Redesigning a minibinder against a TNase-like domain-containing protein

The target was a TNase-like domain-containing protein from Rhodobacterales.

Target sequence: MLLRGRVYVVDGDTITIRRPQIRLFGIDAPELNRPYGIKAKWALVSLCKGHLVAAEIVAQDDYGRTVAKCFLPDGRDLSAEMVKLGLAIDWPKFSGGRYGALEVPNARRKLWLADARQKGRLHVWERFEANQRAPAGGQGQGNSRH

Starting minibinder sequence: QKELEFDLEDTDGVNAKDFDEFLKKLEKEFGDDAGESEEVWVKKEKEMEKRMEKFVKEQRAKKAQ

Computed backbone of the complex, before any changes:
Amino acid sequence: MLLRGRVYVVDGDTITIRRPQIRLFGIDAPELNRPYGIKAKWALVSLCKGHLVAAEIVAQDDYGRTVAKCFLPDGRDLSAEMVKLGLAIDWPKFSGGRYGALEVPNARRKLWLADARQKGRLHVWERFEANQRAPAGGQGQGNSRH
Amino acid sequence: QKELEFDLEDTDGVNAKDFDEFLKKLEKEFGDDAGESEEVWVKKEKEMEKRMEKFVKEQRAKKAQ
Repeated sequence: MLLRGRVYVVDGDTITIRRPQIRLFGIDAPELNRPYGIKAKWALVSLCKGHLVAAEIVAQDDYGRTVAKCFLPDGRDLSAEMVKLGLAIDWPKFSGGRYGALEVPNARRKLWLADARQKGRLHVWERFEANQRAPAGGQGQGNSRH
Repeated sequence: QKELEFDLEDTDGVNAKDFDEFLKKLEKEFGDDAGESEEVWVKKEKEMEKRMEKFVKEQRAKKAQ
């Protein structure tokens, strides 16, 4: 299935073409309220602006989101471009390693939350989310064991 | 044509070359200092967002004239 159209960029690895949200195939970019999230979003906007993007649908993810390989009119793969800019990392579980060689030096140190998610370090991710929200619960878990 | 929100970009009304040029200016100004704390990165990102929103509003206002 192929969709083509102008895009609205949600964040660095998620766009919409008309109605469905489309996750960019095989990469992981920072979310908007995370370090580098705004930079990743605006970089993807800059790549897509003024172009019709072609989305080749590959799958649905575990949350029902459409996953697609997305291309600029000149044939450039949006996932590859985001990784080359240092604003996304390869997600080998889904890409088969397609984008690993394109990662810039220190990409995983710079985008450490995305790297932690891929490595199953959920406590790092959960602590960051708790720090971004208001301190409403007040319930200390005491994750001293990292 | 006009009432389909699905085709609107956050930066509609801004020329693509001007957007890219401004974004590169912001990235140069705020830098990419690997190793800085995430609190510093969050503050930088918020300021960049403010600057981009102002830029977009100004570009749209210019085009509306």

All structures and binding changes described here were computational predictions, not measurements.

Step 1. Asp10→Glu lengthened a binder loop residue that formed a salt bridge with target Lys41 and rested against target Trp42. The variant was predicted to bind less avidly than the starting design and was dropped. It had no reliable pose, so the cause was unclear, but keeping the negative charge was evidently not enough.

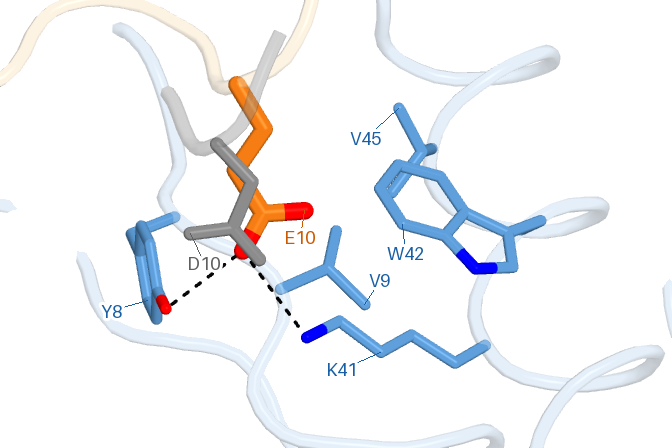
Asp10→Glu, with the old side chain in gray, the new one in orange and target residues, including Lys41 and Trp42, in blue. Throughout, dashed lines are the polar contacts of just the one model drawn; the text goes by what most predictions agree on, which may be fewer bonds.

Step 2. Asp10→Gln put a neutral amide in place of the same partner of target Lys41 and Trp42. Predicted binding was stronger, and this became the best design so far. Gln10 gave up the salt bridge, lay against target Tyr8 and Val9, and hydrogen-bonded to the Val9 backbone. Since Glu is about as long, the amide probably mattered: unlike a carboxylate, it can donate hydrogen bonds as well as accept them.

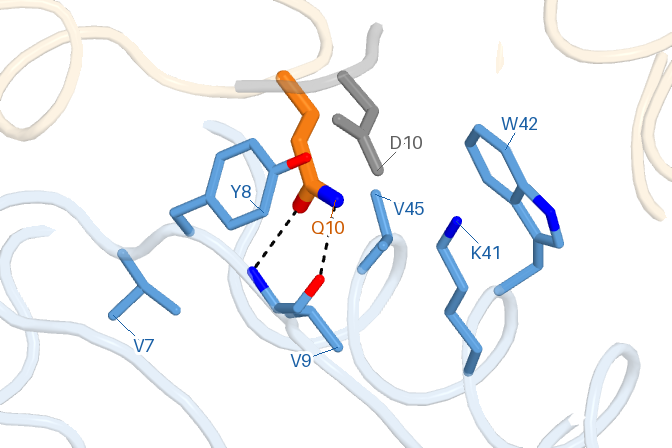
Asp10→Gln beside target Tyr8, Val9, Lys41 and Trp42.

Step 3. Asp7→Gln/Glu49→Met removed two binder acids. Loop residue Asp7 only grazed target Arg6, while Glu49, in helix 2, contacted target Ile38, paired with Lys41 and hydrogen-bonded to Trp42. Of the two designs, the better predicted binder was the best design so far, which was retained. The variant could not be placed with confidence. Met cannot reproduce those polar bonds, a plausible cost, although the substitutions were not tested separately.

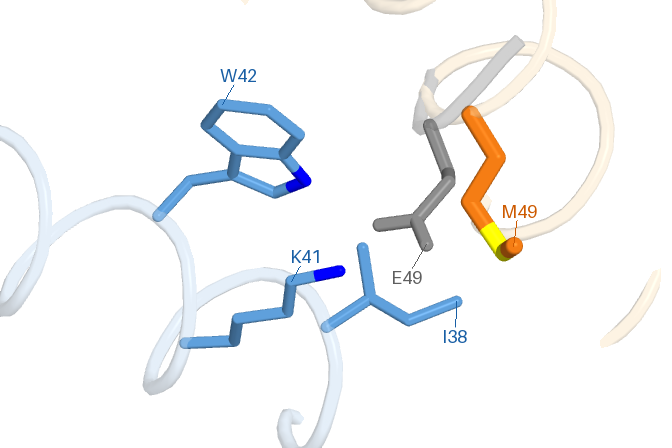
Glu49→Met, overlaid on the earlier design's pose, with target Ile38, Lys41 and Trp42.

Step 4. Glu27→Met changed a residue in the binder's helix 1 that had no consistent target contact. Following this substitution, the modelled complex showed improved binding, and Met27 was carried forward. It packed against target Lys39 and Ala43, while Lys39 also gained a backbone hydrogen bond from binder Phe30 and a salt bridge with binder Glu45. A flexible, nonpolar side chain probably suited the alanine methyl group and the lysine's hydrocarbon stem.

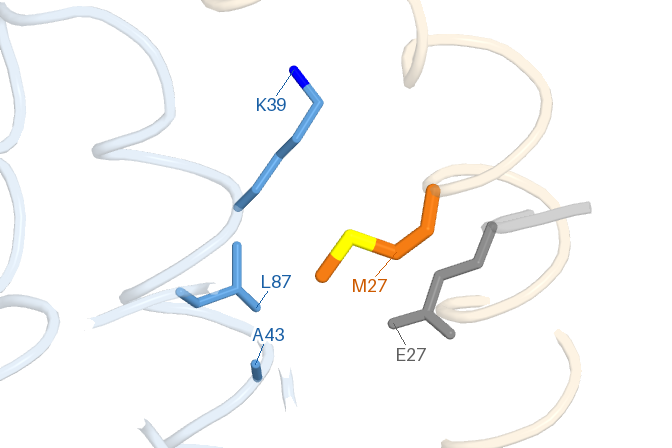
Glu27→Met near target Lys39, Ala43 and Leu87.

Step 5. Glu53→Ala trimmed a helix 2 residue of the binder that just brushed target Trp42. This lowered predicted affinity, so Glu53 stayed. Ala53 made no lasting contact, and the salt bridge between binder Glu45 and target Lys39 disappeared. So slight an original contact did not readily explain the loss.

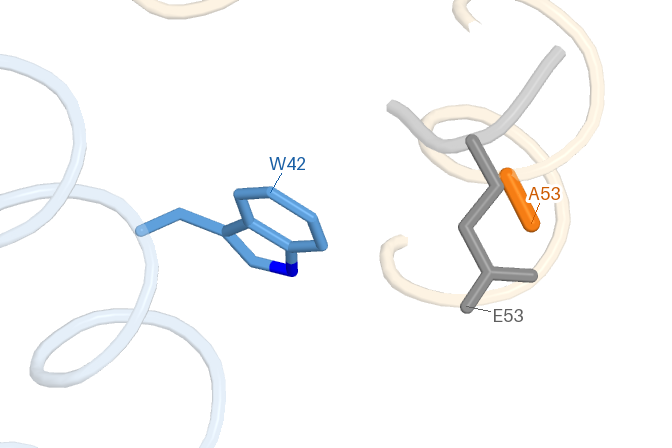
Glu53→Ala beside target Trp42.

Step 6. Thr11→Trp/Asp20→His altered two hydrogen-bonding binder residues. Loop residue Thr11 held target Lys49 through two such bonds and packing, and Asp20, in helix 1, bonded to target Ser46. The variant was expected to bind less avidly than the best design so far and was discarded. His20 kept its bond, whereas Trp11 only leaned on target Val45 and Lys49, and the binder shifted. Losing the threonine's bonds was a likely cause, though His20 could not be ruled out.

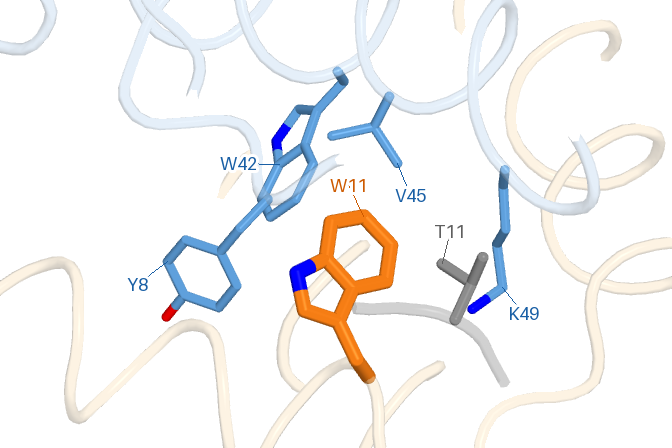
Thr11→Trp with target Tyr8, Trp42, Val45 and Lys49.

Step 7. Leu23→Met exchanged one nonpolar residue for another where the binder's helix 1 met target Trp42. Predicted binding was about the same, and Leu23 was kept. Met23 still covered Trp42 and also reached target Ala43, with small gains and losses elsewhere. Either hydrophobic side chain appeared to serve.

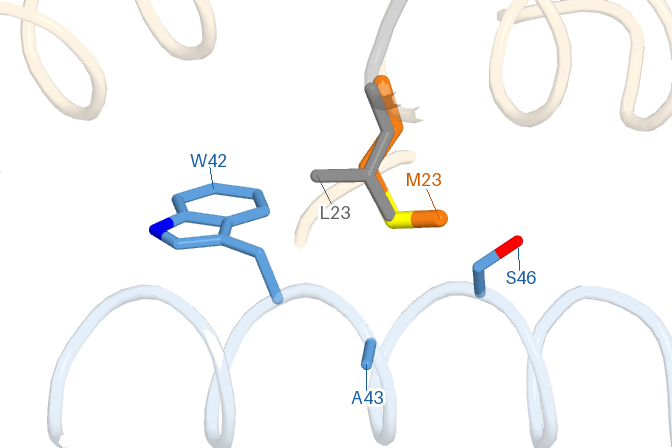
Leu23→Met with target Trp42, Ala43 and Ser46.

Step 8. Gln10→Asp restored the binder's original residue, replacing the amide that contacted target Tyr8 and Val9. The comparison of predicted binding favored the best design so far, so Gln10 remained. Asp10 regained its salt bridge with target Lys41, but the pose moved and binder Glu45 and Glu49 lost theirs. As in step 2, engaging the target's strand seemed worth more than a charge pair at this position.

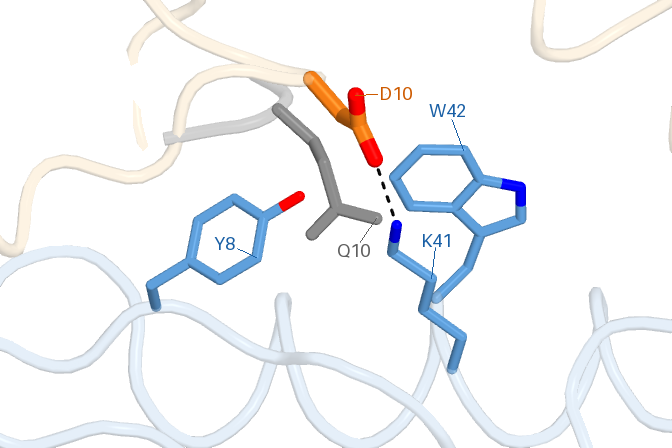
Gln10→Asp, with the old binder overlaid on the new pose, near target Tyr8, Lys41 and Trp42.

Step 9. Asp20→Lys/Glu49→Asp reversed the charge of the binder residue bonded to target Ser46 and shortened the one engaging target Ile38, Lys41 and Trp42. The resulting complex showed improved computed binding, and both substitutions were adopted. Lys20 hardly touched Ser46. Asp49 no longer packed against Trp42 but kept its hydrogen bond, its salt bridge and the Ile38 contact, while binder Glu53 settled against Trp42. The shorter acid may have fitted better, but neither substitution could be credited alone.

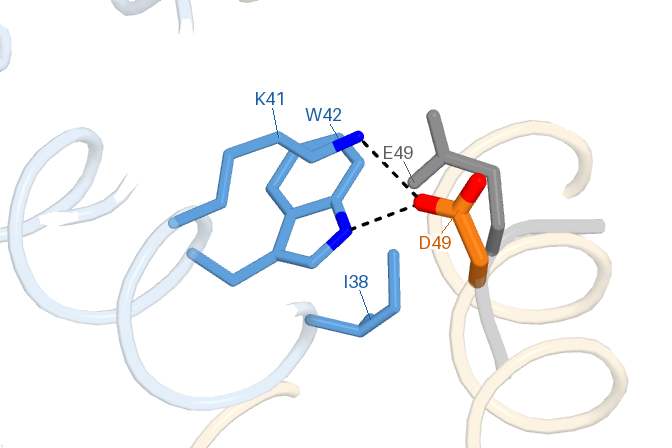
Glu49→Asp with target Ile38, Lys41 and Trp42.

Step 10. Asp12→His/Glu38→Asn replaced two binder acids. Loop residue Asp12 paired with target Arg6, and Glu38, in helix 2, paired with target Arg34 and touched Pro35. The change sharply lowered predicted affinity and was rejected. No dependable pose emerged. Removing the partners of two arginines was probably costly, though the share of each was unknown.

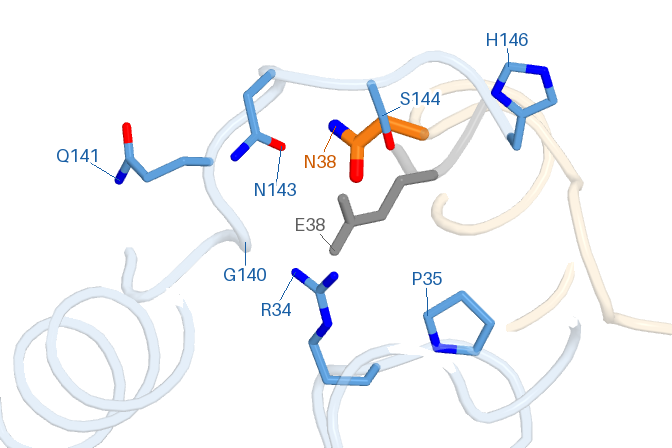
Glu38→Asn, overlaid on the earlier design's pose, with target residues including Arg34 and Pro35.

Step 11. Thr11→Asp placed an acid at the binder position that hydrogen-bonded to and packed against target Lys49. The variant was predicted to bind far less avidly than the best design so far, and Thr11 stayed. The pose shifted, Asp11 found no stable partner, and binder Asp12 paired with Lys49 instead. Binder Glu9 and Gln10 also lost contacts. Together with step 6, this suggested that threonine's compact shape and hydroxyl group helped seat the whole loop.

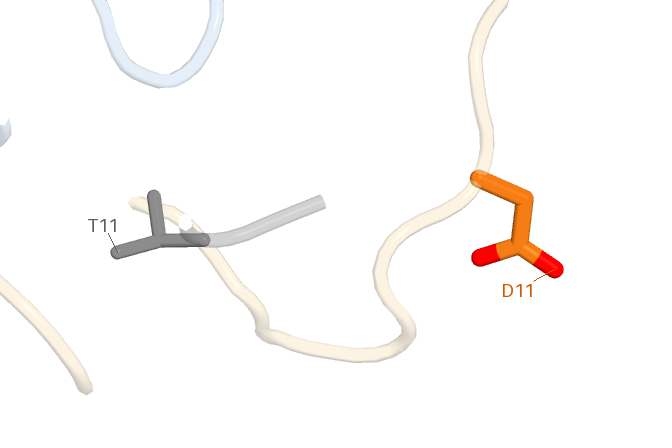
Thr11→Asp, with the old binder overlaid on the new pose and no target residue close enough to be drawn.

Step 12. Glu9→Asp/Phe19→Met changed the binder's loop and helix 1 together. Glu9 touched target Arg6 and Lys49 and bonded to the Gly50 backbone, while Phe19 lay across target Trp42, Val45, Ser46 and Lys49. Modelled binding was weaker, and neither substitution was kept. Asp9 only skimmed Arg6, Met19 no longer reached Trp42, and binder Asp12 lost its salt bridge. Shorter reach, a missing aromatic ring or both could have been responsible.

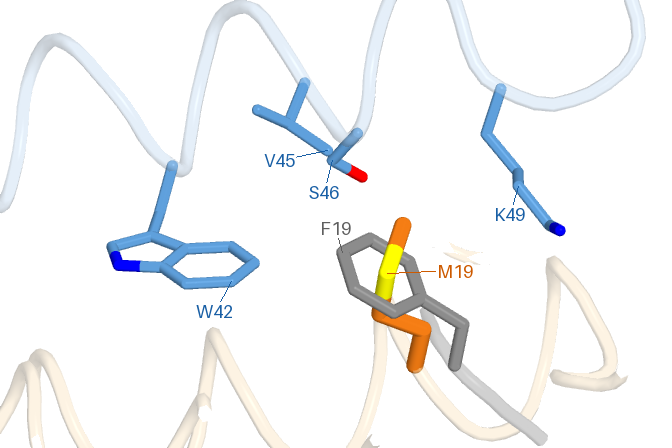
Phe19→Met with target Trp42, Val45, Ser46 and Lys49.

Step 13. Leu4→Tyr enlarged a residue near the binder's N-terminus that had no regular contact with the target. Neither design was the clearly better predicted binder, so Leu4 remained. Tyr4 found no steady partner either, which probably left its ring with little to contribute.

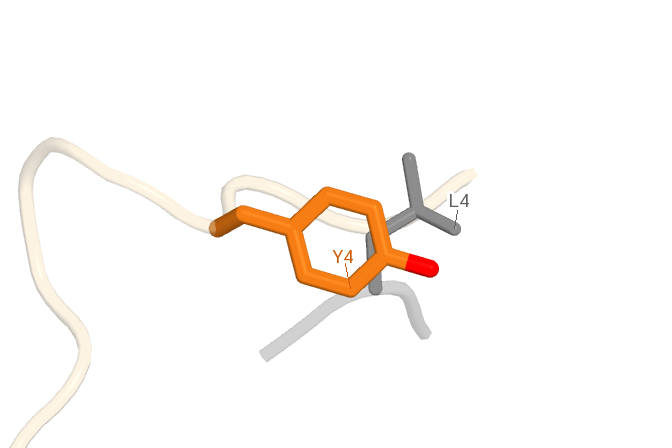
Leu4→Tyr, with the old binder overlaid on the new pose and no target residue within drawing range.

Step 14. Glu9→Gln neutralized the binder residue that contacted target Arg6, Lys49 and the Gly50 backbone. Following the substitution, the modelled complex showed essentially unchanged binding, and Glu9 was retained. Gln9 made only glancing contacts with target Arg6, Val7 and Cys48 through Gly50. Neither the charge nor the hydrogen bond seemed essential here.

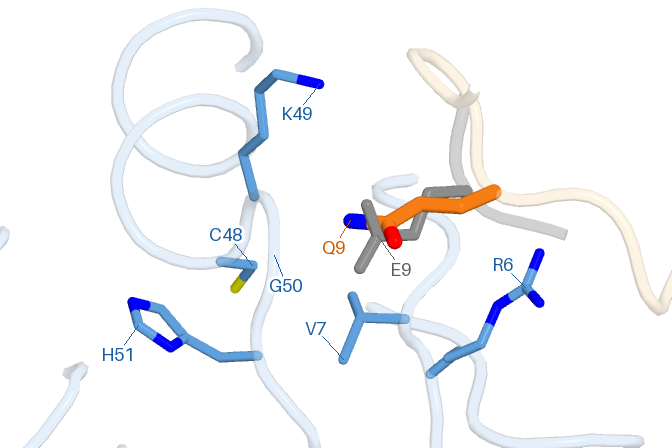
Glu9→Gln with target Arg6, Val7, Cys48, Lys49, Gly50 and His51.

Step 15. Glu53→Ser shortened a binder residue that by now rested against target Trp42. This left predicted affinity about the same, and the substitution was not adopted. Ser53 kept a faint contact with the ring. A small polar residue was thus tolerated where Ala had not been, although the two were tested in different backgrounds.

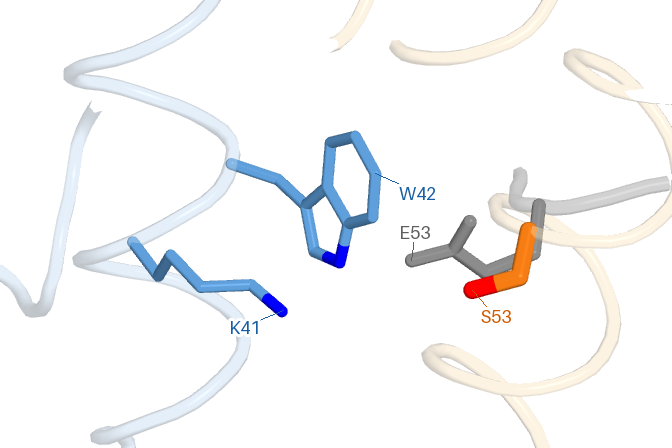
Glu53→Ser near target Lys41 and Trp42.

Step 16. Glu36→Met made a binder loop residue nonpolar at a position with no persistent target contact. The variant was expected to bind about as avidly as the best design so far, which stayed in place. Met36 did not engage the target either. Unlike Met27, it apparently had no suitable surface to pack against.

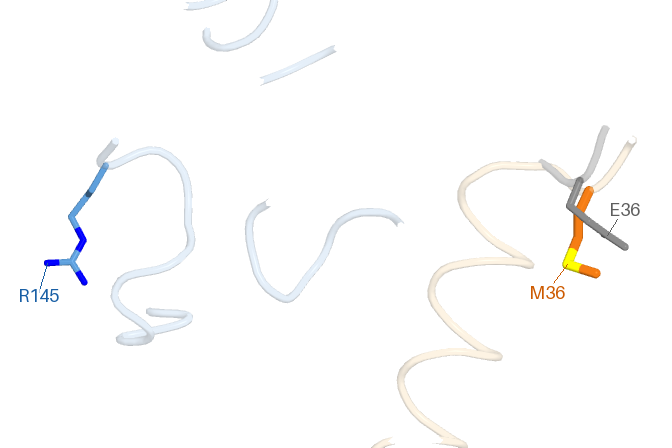
Glu36→Met near target Arg145.

Step 17. Leu23→Glu introduced a charge where the binder's helix 1 covered target Trp42. Computed binding was weaker, so Leu23 stayed. Glu23 touched target Ser46 instead, while binder Met27 picked up a contact with Trp42. Since Met had been tolerated at position 23, the likely requirement was a nonpolar side chain against the indole ring.

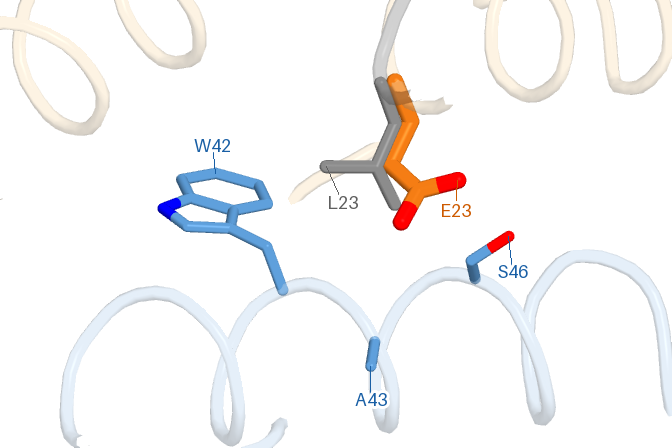
Leu23→Glu with target Trp42, Ala43 and Ser46.

Step 18. Trp41→Gln replaced a bulky helix 2 residue of the binder that packed against target Pro35 and Tyr36. Of the two designs, the better predicted binder was the variant, and it was kept. Gln41 retained only the Pro35 contact, so its contacts did not explain the gain. A smaller side chain may have let the helix sit more comfortably against this target loop.

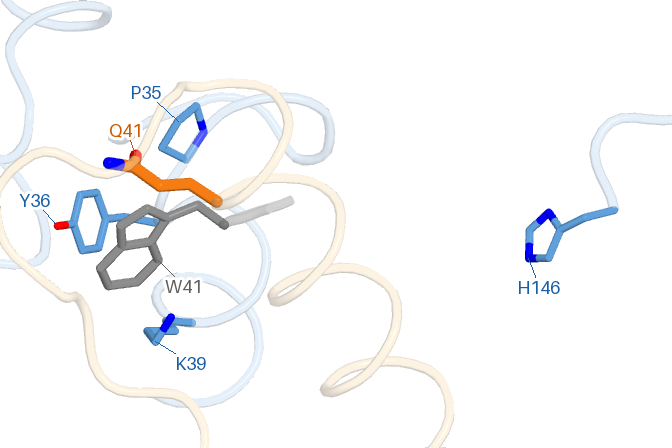
Trp41→Gln with target Pro35, Tyr36, Lys39 and His146.

The best design overall carried Asp10→Gln/Asp20→Lys/Glu27→Met/Trp41→Gln/Glu49→Asp. It was predicted to bind far better than the starting design, and its interface was modelled with confidence.

Final sequence: QKELEFDLEQTDGVNAKDFKEFLKKLMKEFGDDAGESEEVQVKKEKEMDKRMEKFVKEQRAKKAQ

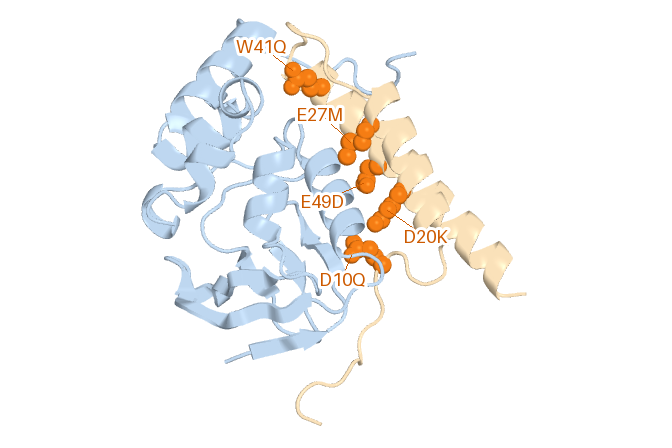
The final complex, with the target in pale blue, the binder in pale orange and side chains that differ from the start as orange spheres.

Against this target, the predictions favored nonpolar coverage of the helix bearing Lys39, Trp42, Ala43 and Val45, supplied by binder Phe19, Leu or Met at 23, and Met27. In the binder's loop, they favored a neutral amide at 10 for the target's Val9 backbone and Thr11 for target Lys49. Binder acids at 12, 38, 45 and 49 paired with target Arg6, Arg34, Lys39 and Lys41, respectively, and looked worth keeping, although none was substituted alone. Gln was preferred to Trp at binder position 41, while positions 4, 9 and 36 tolerated the single substitutions tried.

The predictions argued against acids at binder positions 10, 11 and 23 and against Ala at 53. Even on this lysine- and arginine-bearing surface, negative charge appeared useful only where it was well placed, and nonpolar side chains only where they had something to pack against.